The starting design is a 92-residue minibinder against the outer membrane protein assembly factor BamE from a Betaproteobacteria bacterium. Its fourth strand pairs with the edge of a target β-sheet, and its first helix lies across that sheet's face.

Target sequence: MVLGLASCASFDGHTLVPGQSTQRDVEATMGQPADKRIGPQGETVYWYPQLPYGHASYAARIAPDGHLVAIEQRLTEANIAKVVKGVSASDVRDLLGPPYQPTVFSNLEREVWTYPMRVQGYMTPKWFVVHLSLDDHSVREAFLMDDPQYVPKGGGRRR

Starting binder: DDDDDELYIAILHNKKTGETIRATLFKEDDDKYRLEVEIEGEERSFRFESDNVDDDEDLEEVTREVLYAVAFRMYGWDDLDDDNVFFELLAN

The two are predicted to dock like this:
Amino acid sequence: MVLGLASCASFDGHTLVPGQSTQRDVEATMGQPADKRIGPQGETVYWYPQLPYGHASYAARIAPDGHLVAIEQRLTEANIAKVVKGVSASDVRDLLGPPYQPTVFSNLEREVWTYPMRVQGYMTPKWFVVHLSLDDHSVREAFLMDDPQYVPKGGGRRR
Amino acid sequence: DDDDDELYIAILHNKKTGETIRATLFKEDDDKYRLEVEIEGEERSFRFESDNVDDDEDLEEVTREVLYAVAFRMYGWDDLDDDNVFFELLAN
């Protein structure tokens, strides 16, 4: 049964123990990451975005010796507040992970990244949207908006 | 809401389909805005907020960008090229 669970890519990190579990354990439990990046102090960061429906982006931080340091949910109000004009696309990825459906709008000279998320105090889902300049890949605009694809149950209007 | 400031009327016109999105921009609070969007006789509200708006030009740009997201993702407008889409902002 352990081999079957290891081969089924599921997002279930509750059996992982920071300080004890290894990079191999993370891969066996959570599957292949969507992205691998270098973190501070030689850490490797495995990214597990749960987008668009899970409204979360998980970073598994792995120390240089291969042990799991932490698993962190990065799609947070505190982190999106750090995404201001001039921040690089690389820094946005290091902060929030890979976006949902990045799209290039050549006529706007923008690449647009979308992070569907829940925000405390709001009953409906939101999109955090980042517009990156195609010229230098820095943040031109960032804003939080109502998810335009959300259909409210029992009372909403729709086209 | 009843006491929100109405700021602008924005028009987004699809030259290919003839569809028009008309939106009224309201300021609800510092950094918080609401677009009342009307297309084909249907109305829907979209709230947005940004810490990155420094002046009226930034606000107009973000408003356009929110409308583009609505047009593309909700209404399926698949080509937001200047040759295919016309954007106009009207003082209220």
């Amino acid at each position: 049964m352990v081999l079957g669970l290891a081969s089924c890519a599921s997002f279930d990190g509750h059996t992982l123990v920071p300080g004890q579990s290894t990079q191999r354990d993370v891969e066996a439990t959570m599957g292949q990451p969507a992205d691998k990046r270098i973190g501070p102090q030689g850490e490797t960061v495995y990214w597990y975005p749960q987008l668009p429906y899970g409204h979360a982006s998980y970073a598994a931080r792995i120390a240089p010796d291969g042990h799991l340091v932490a698993i962190e949910q990065r799609l947070t109000e505190a982190n999106i507040a750090k995404v201001v004009k001039g921040v690089s696309a690389s820094d946005v990825r290091d902060l929030l992970g890979p976006p949902y459906q990045p799209t290039v709008f050549s006529n706007l000279e923008r690449e647009v990244w979308t992070y569907p998320m829940r925000v405390q105090g709001y009953m409906t889902p939101k999109w955090f949207v980042v517009h990156l300049s195609l010229d230098d890949h820095s943040v031109r605009e960032a804003f939080l908006m109502d998810d335009p694809q959300y259909v409210p149950k029992g009372g909403g209007r729709r086209r | 809401d009843d006491d929100d400031d109405e700021l602008y009327i924005a028009i987004l016109h699809n030259k290919k389909t003839g569809e028009t999105i008309r939106a009224t921009l309201f300021k609800e609070d510092d950094d918080k805005y609401r677009l009342e969007v009307e297309i084909e006789g249907e109305e829907r509200s979209f709230r947005f907020e940004s810490d990155n708006v420094d002046d009226d030009e930034d606000l107009e740009e973000v408003t356009r960008e929110v409308l583009y997201a609505v047009a593309f993702r909700m209404y399926g407008w698949d080509d937001l090229d200047d040759d295919n889409v016309f954007f106009e902002l009207l003082a209220n």

On the binder's strand, R47 and E49 make backbone hydrogen bonds with target D146 and L144. On its helix, V62, V66 and A69 cover target F143 and M145, while the binder's N52, D54 and D58 gather around target K85. All structures and outcomes here come from computational prediction, so real binding may differ. Each trial is compared with the parent, meaning the best design so far.

## Trial 1: V62E, A69G

With V62E and A69G, predicted binding is far weaker. In the parent helix, V62 rests against target E141 and F143, and A69 against M145. The variant cannot be placed reliably, so any explanation is an inference: glutamate brings negative charge beside target E141, while glycine removes a methyl contact and tends to loosen helices.

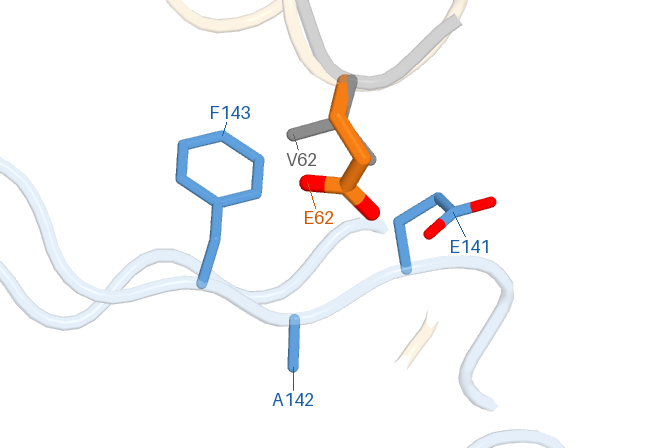
V62E laid onto the parent's pose near target E141, A142 and F143, with the old side chain gray, the new one orange and target residues blue. In every panel, a dashed line is a polar contact in that particular model; the text follows the consensus of the predictions, so the two can differ.

## Trial 2: R44Q, F46K

Computed binding goes down sharply with R44Q and F46K. Both sit on the pairing strand, where R44 only grazes target P148 and Y150 but F46 lies against P148. No dependable binding arrangement emerges. Aromatic rings pack well against proline, so replacing one with a charged lysine is a plausible cause.

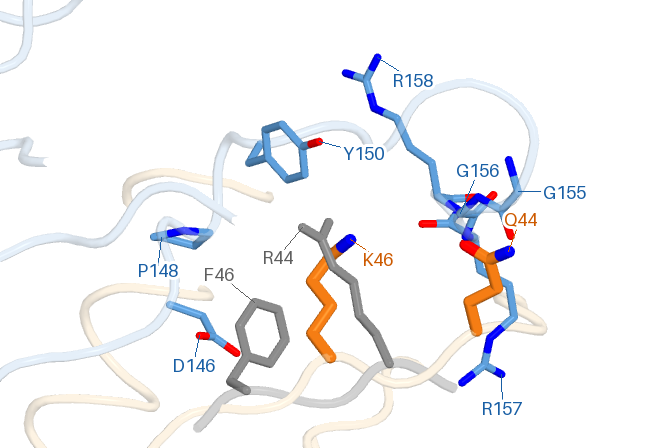
R44Q and F46K overlaid on the parent's pose, with target D146, P148 and Y150 among the residues drawn.

## Trial 3: E42M, Y68F

E42M with Y68F gives weaker predicted binding. Strand residue 42 goes from having no steady partner to touching target K153, and helix residue 68 keeps its contact with target L108 despite losing its hydroxyl. These contacts do not explain the decline.

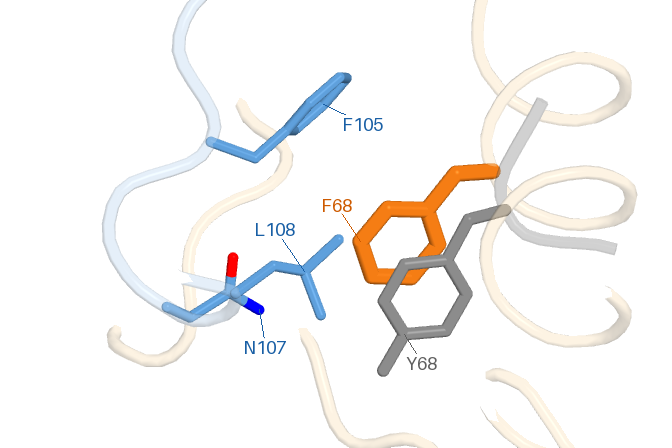
Y68F beside target F105, N107 and L108.

## Trial 4: F46V, D58K

F46V and D58K leave computed binding about level, and the parent stays. The smaller V46 loses target P148 and only brushes M145 and D146. On the helix, K58 exchanges a salt bridge to target K85 for one to E141, so either charge has one attractive and one repulsive neighbor. Binder E43 gains a backbone hydrogen bond with target G154, while E49 and S50 lose some contacts. The gains and losses may cancel.

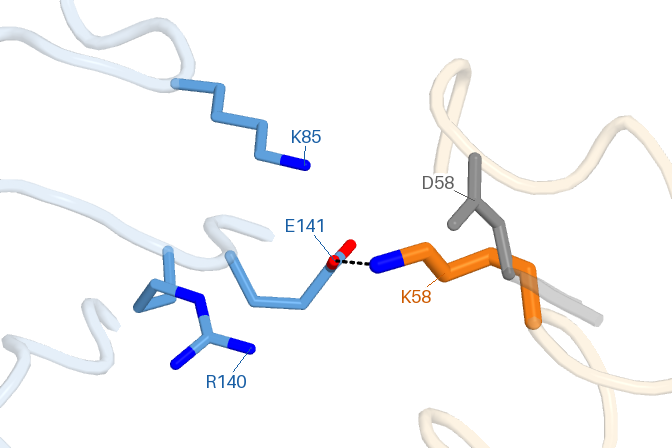
D58K with target K85, R140 and E141.

## Trial 5: E49D, D81E

Predicted binding is weaker after E49D and D81E. On the parent's strand, E49 hydrogen-bonds to target Y122 and lies against L144, whereas loop residue D81 hardly reaches target N107. The variant's placement is uncertain. Aspartate keeps the charge but is one carbon shorter, and may fall short of Y122.

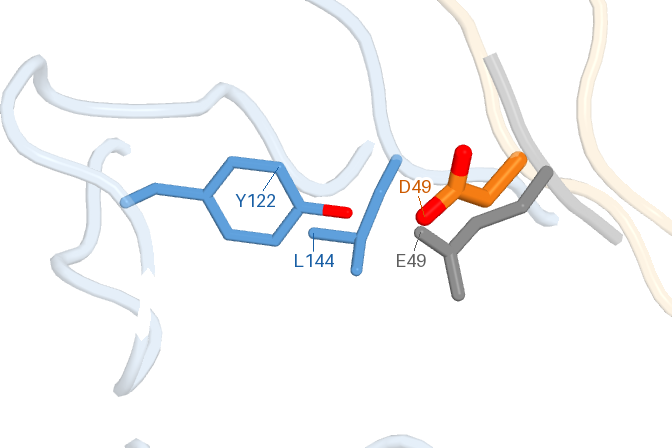
E49D near target Y122 and L144.

## Trial 6: F46W, N52D, V66F

Combining F46W, N52D and V66F sends computed binding far down. In the parent, F46 meets target P148, N52 hydrogen-bonds to the backbone of target K85 and A142, and V66 sits on target F143 and M145. No trustworthy complex is predicted. The two larger side chains may crowd the interface, and aspartate lacks asparagine's hydrogen-bond donor, but these effects cannot be separated.

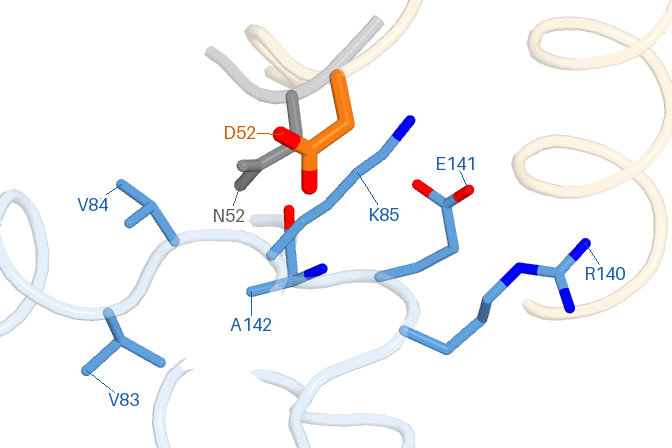
N52D placed on the parent's pose, near target V83, V84, K85 and A142.

## Trial 7: E43I, E65M, D78E

Computed binding goes up with E43I, E65M and D78E, and all three enter the new parent. Helix residue 65 gives up a salt bridge to target R110, keeps H131 and F143, and adds L108. A flexible, nonpolar methionine plausibly suits this largely hydrophobic patch better than a carboxylate.

I43 only skims target G155 and G156, residue 78 still has no steady contact, and binder R73 gains one with target P148. E65M is the likeliest contributor, although it is not tested alone.

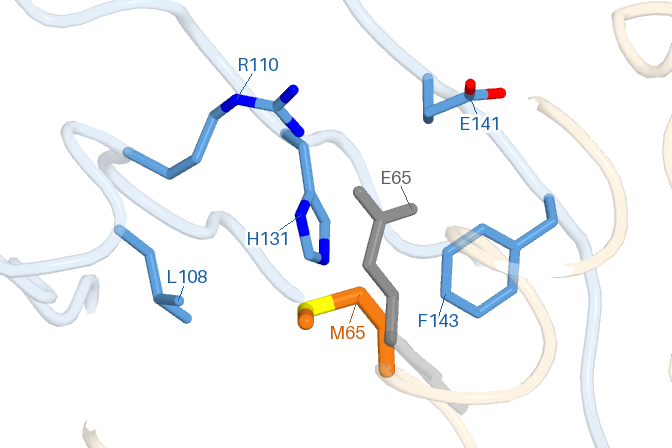
E65M among target L108, R110, H131, E141 and F143.

## Trial 8: N52H, D58N

N52H and D58N make predicted binding weaker. H52 loses the loop's hydrogen bonds to target K85 and A142, and neutral N58 loses the salt bridge to K85. Binder D54 lets go of that lysine too. Since D58K was tolerated in trial 4, suspicion falls more on N52H, whose ring may not fit where the small amide does.

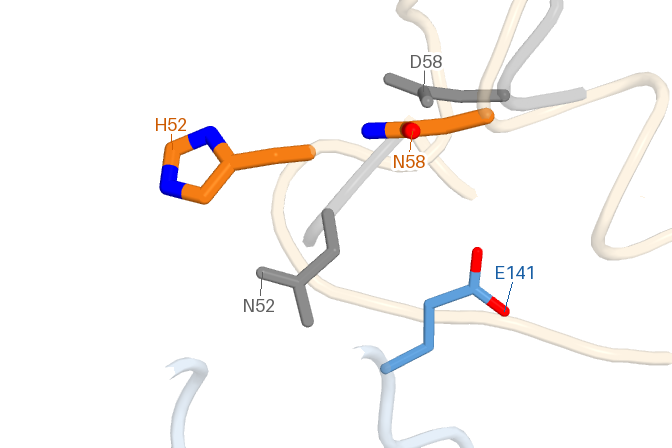
N52H and D58N near target E141, with the parent binder laid onto the new pose.

## Trial 9: E42P, V62P

With E42P and V62P, computed binding drops steeply. In this parent, E42 hydrogen-bonds to the backbone of target G154, and V62 contacts target E141 and F143. The variant has no reliable docking position. Proline lacks a backbone NH and restricts backbone angles, so it probably disturbs the strand, the helix or both.

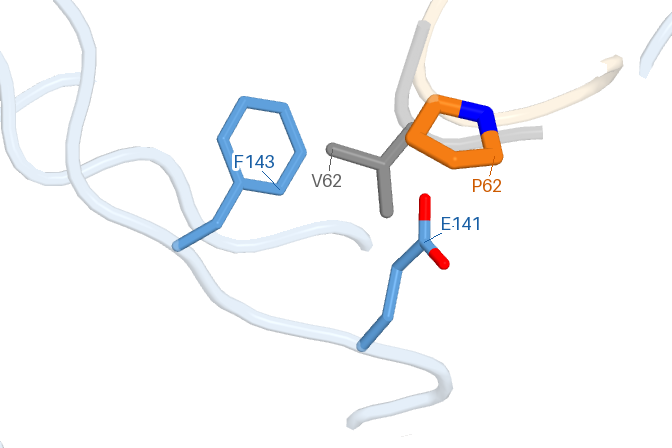
V62P next to target E141 and F143.

## Trial 10: E36G, S50K, M65E

Predicted binding is much weaker for E36G, S50K and M65E. In the parent, E36 has a marginal contact with target R157, S50 bonds to the backbone of target A142 while touching F143, and M65 covers target L108, H131 and F143. The new contacts cannot be assigned with confidence. The starting design docked with E65, so that reversion is unlikely to be the whole story. Lysine may be too bulky at 50, and glycine may destabilize the binder's third strand.

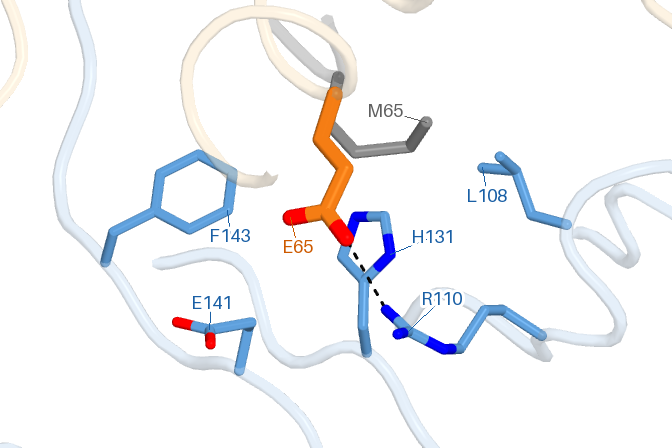
M65E with target L108, R110, H131, E141 and F143.

## Trial 11: E61Q, M65H

E61Q and M65H leave predicted binding essentially unchanged, and neither is kept. Q61 trades a salt bridge with target R110 for packing there and at L108, plus a hydrogen bond to the L108 backbone. H65 leaves target F143, reaches F105, V112 and V129, and hydrogen-bonds to H131. Elsewhere, binder A69 loses target M145. Histidine appears workable at 65 in this pairing, but the added contacts bring no net benefit.

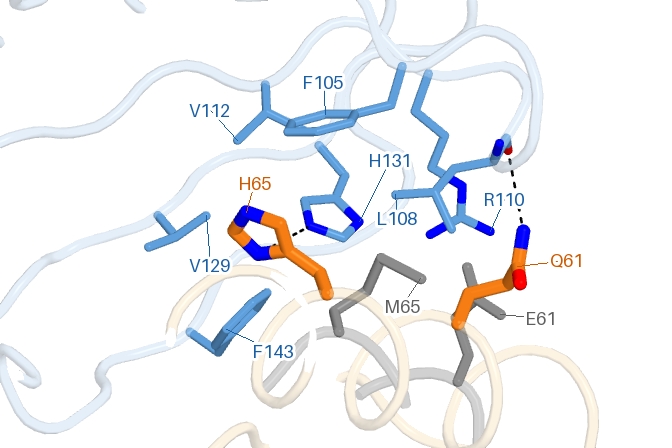
M65H and E61Q amid target residues including F105, L108, R110 and H131.

## Trial 12: E36D, R47Q

Computed binding holds steady with E36D and R47Q, so the parent is retained. Residue 36 remains at the fringe of target R157, and Q47 makes the same hydrogen bonds to target D146 as R47. Those bonds use the binder's backbone, which probably explains why this side-chain swap matters little.

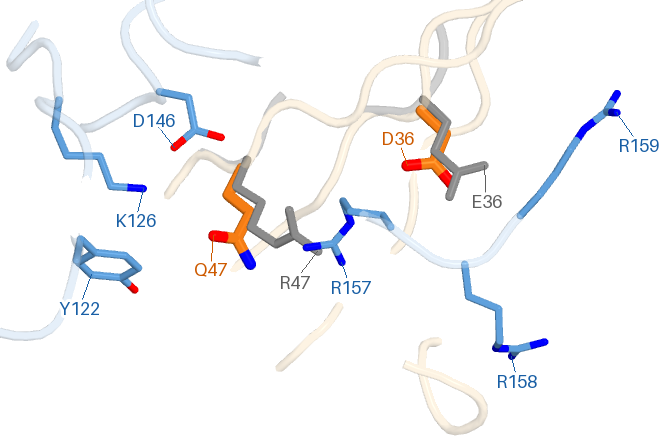
R47Q and E36D with target residues including Y122, D146 and R157.

## Trial 13: E49I, Y68S

E49I plus Y68S makes predicted binding far weaker. The parent uses E49 against target Y122 and L144, and Y68 against target L108, while the variant finds no convincing placement. Isoleucine's side chain cannot hydrogen-bond to Y122, and serine is probably too small to cover L108, so both strand and helix may lose support.

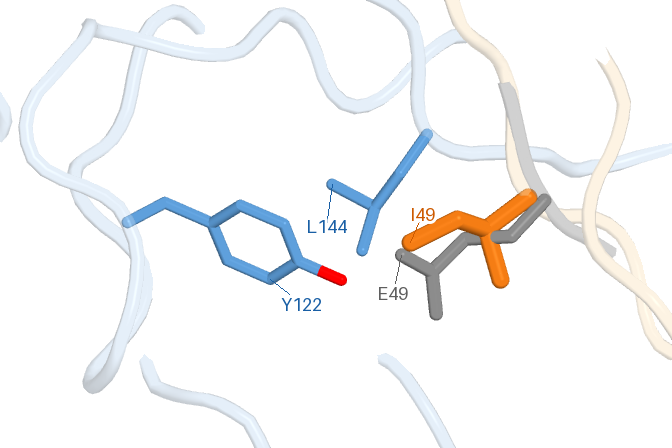
E49I beside target Y122 and L144.

## Trial 14: V53I, E60K

With V53I and E60K, predicted binding is far stronger, and this variant becomes the parent. Neither loop residue 53 nor helix residue 60 contacts the target steadily, before or after, so direct contacts do not explain the gain.

Other binder residues adjust: N52 gains target V84 but loses its bond to A142, M65 shifts from target L108 to V112, and D81 moves its packing from target N107 to F105. Isoleucine might settle the loop, or lysine might ease repulsion within this very acidic binder, but both ideas are speculative.

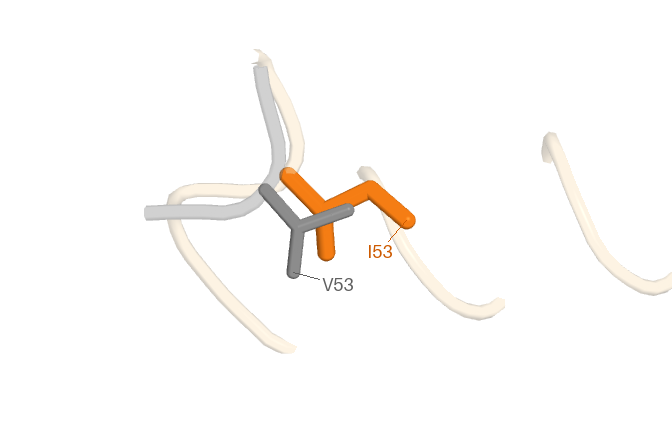
V53I, with no target residue close enough to be drawn.

## Trial 15: R47L, V66I, V70A

Computed binding goes down heavily with R47L, V66I and V70A. L47 preserves the backbone bonds to target D146, but the binder shifts. I66 holds target F143 without M145, A70 loses valine's faint contact with target P148, and binder A69 also leaves M145. Altered helix packing over that methionine is a reasonable explanation, though R47L may contribute.

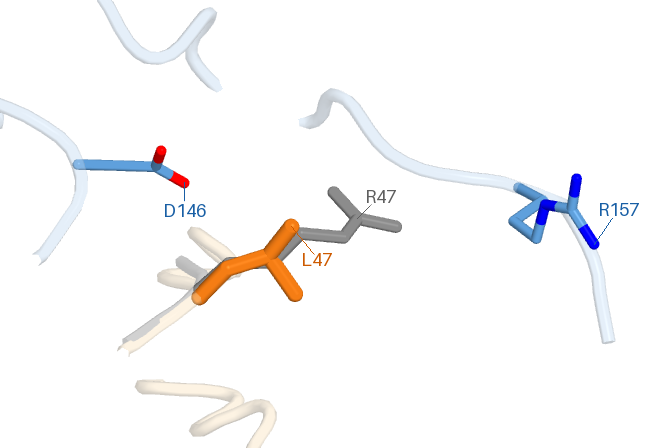
R47L near target D146 and R157.

## Trial 16: F46W, E49L

F46W and E49L give much weaker predicted binding. W46 keeps target P148 and adds a hydrogen bond to its backbone, while exchanging V151 for D146. L49 retains both pairing and packing with target L144 but loses the Y122 hydrogen bond. Binder D81 also loses target F105 and S106. The missing Y122 bond fits the other E49 variants, yet tryptophan's bulk could matter too.

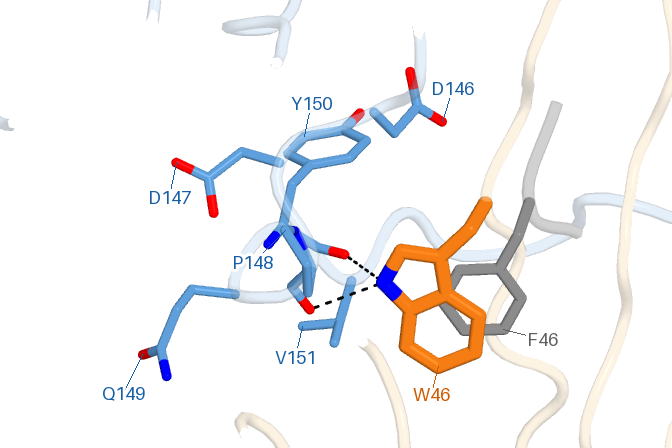
F46W alongside the target stretch from D146 to V151.

## Trial 17: E61R, R64Y, D81G

After E61R, R64Y and D81G, computed binding is about the same, and the parent stands. Where E61 only brushes target H131 and E141, R61 contacts L108, R110 and E141 and bonds to the L108 backbone, but puts positive charge near R110. Y64 touches target L108 as R64 does. G81 loses its hold on target F105, S106 and N107, but binder D82 takes over similar contacts, which may cushion the change.

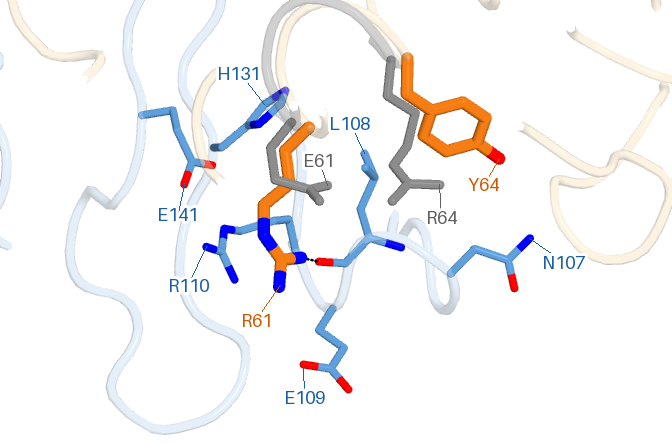
E61R and R64Y near target residues including L108, R110, H131 and E141.

## The final design

The best design comes from trial 14 and carries E43I, V53I, E60K, E65M and D78E. Its predicted binding is far stronger than the starting design's, and its interface is modelled with confidence.

Final binder: DDDDDELYIAILHNKKTGETIRATLFKEDDDKYRLEVEIEGEIRSFRFESDNIDDDEDLKEVTRMVLYAVAFRMYGWEDLDDDNVFFELLAN

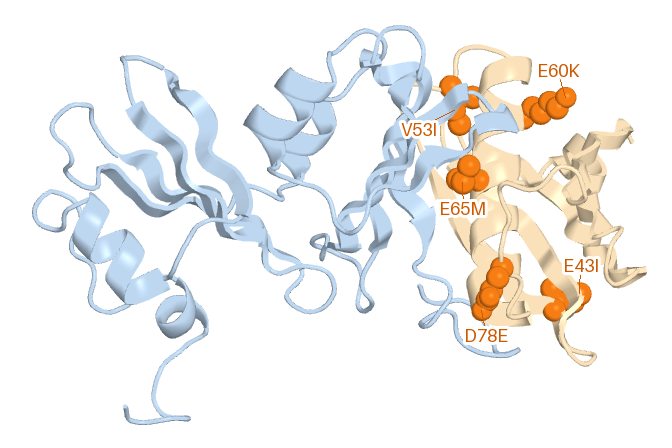
The final complex, with the target pale blue, the binder pale orange and side chains that differ from the start shown as orange spheres.

## What this target wants

The predictions favor a binder strand paired with target L144 and D146. Position 47 works through its backbone and accepts arginine or glutamine, while 49 does best as a glutamate reaching target Y122. Phenylalanines at 46 and 48 cover target P148 and M145. In the following loop, small polar S50 and N52 bond to the target backbone, and D54 pairs with target K85.

On the helix, the favored pattern is compact, nonpolar V62, V66 and A69 over target F143 and M145, an uncharged residue such as methionine at 65, and tyrosine at 68 beside target F105 and L108. Binder positions 58, 61 and 64 look more permissive. I53 and K60 are worth keeping together despite having no steady target contact.

The predictions argue against proline or charge at 62, extra bulk at 46, 50 or 66, and replacing E49 or N52. Because every trial combines mutations, these preferences for individual positions remain inferences.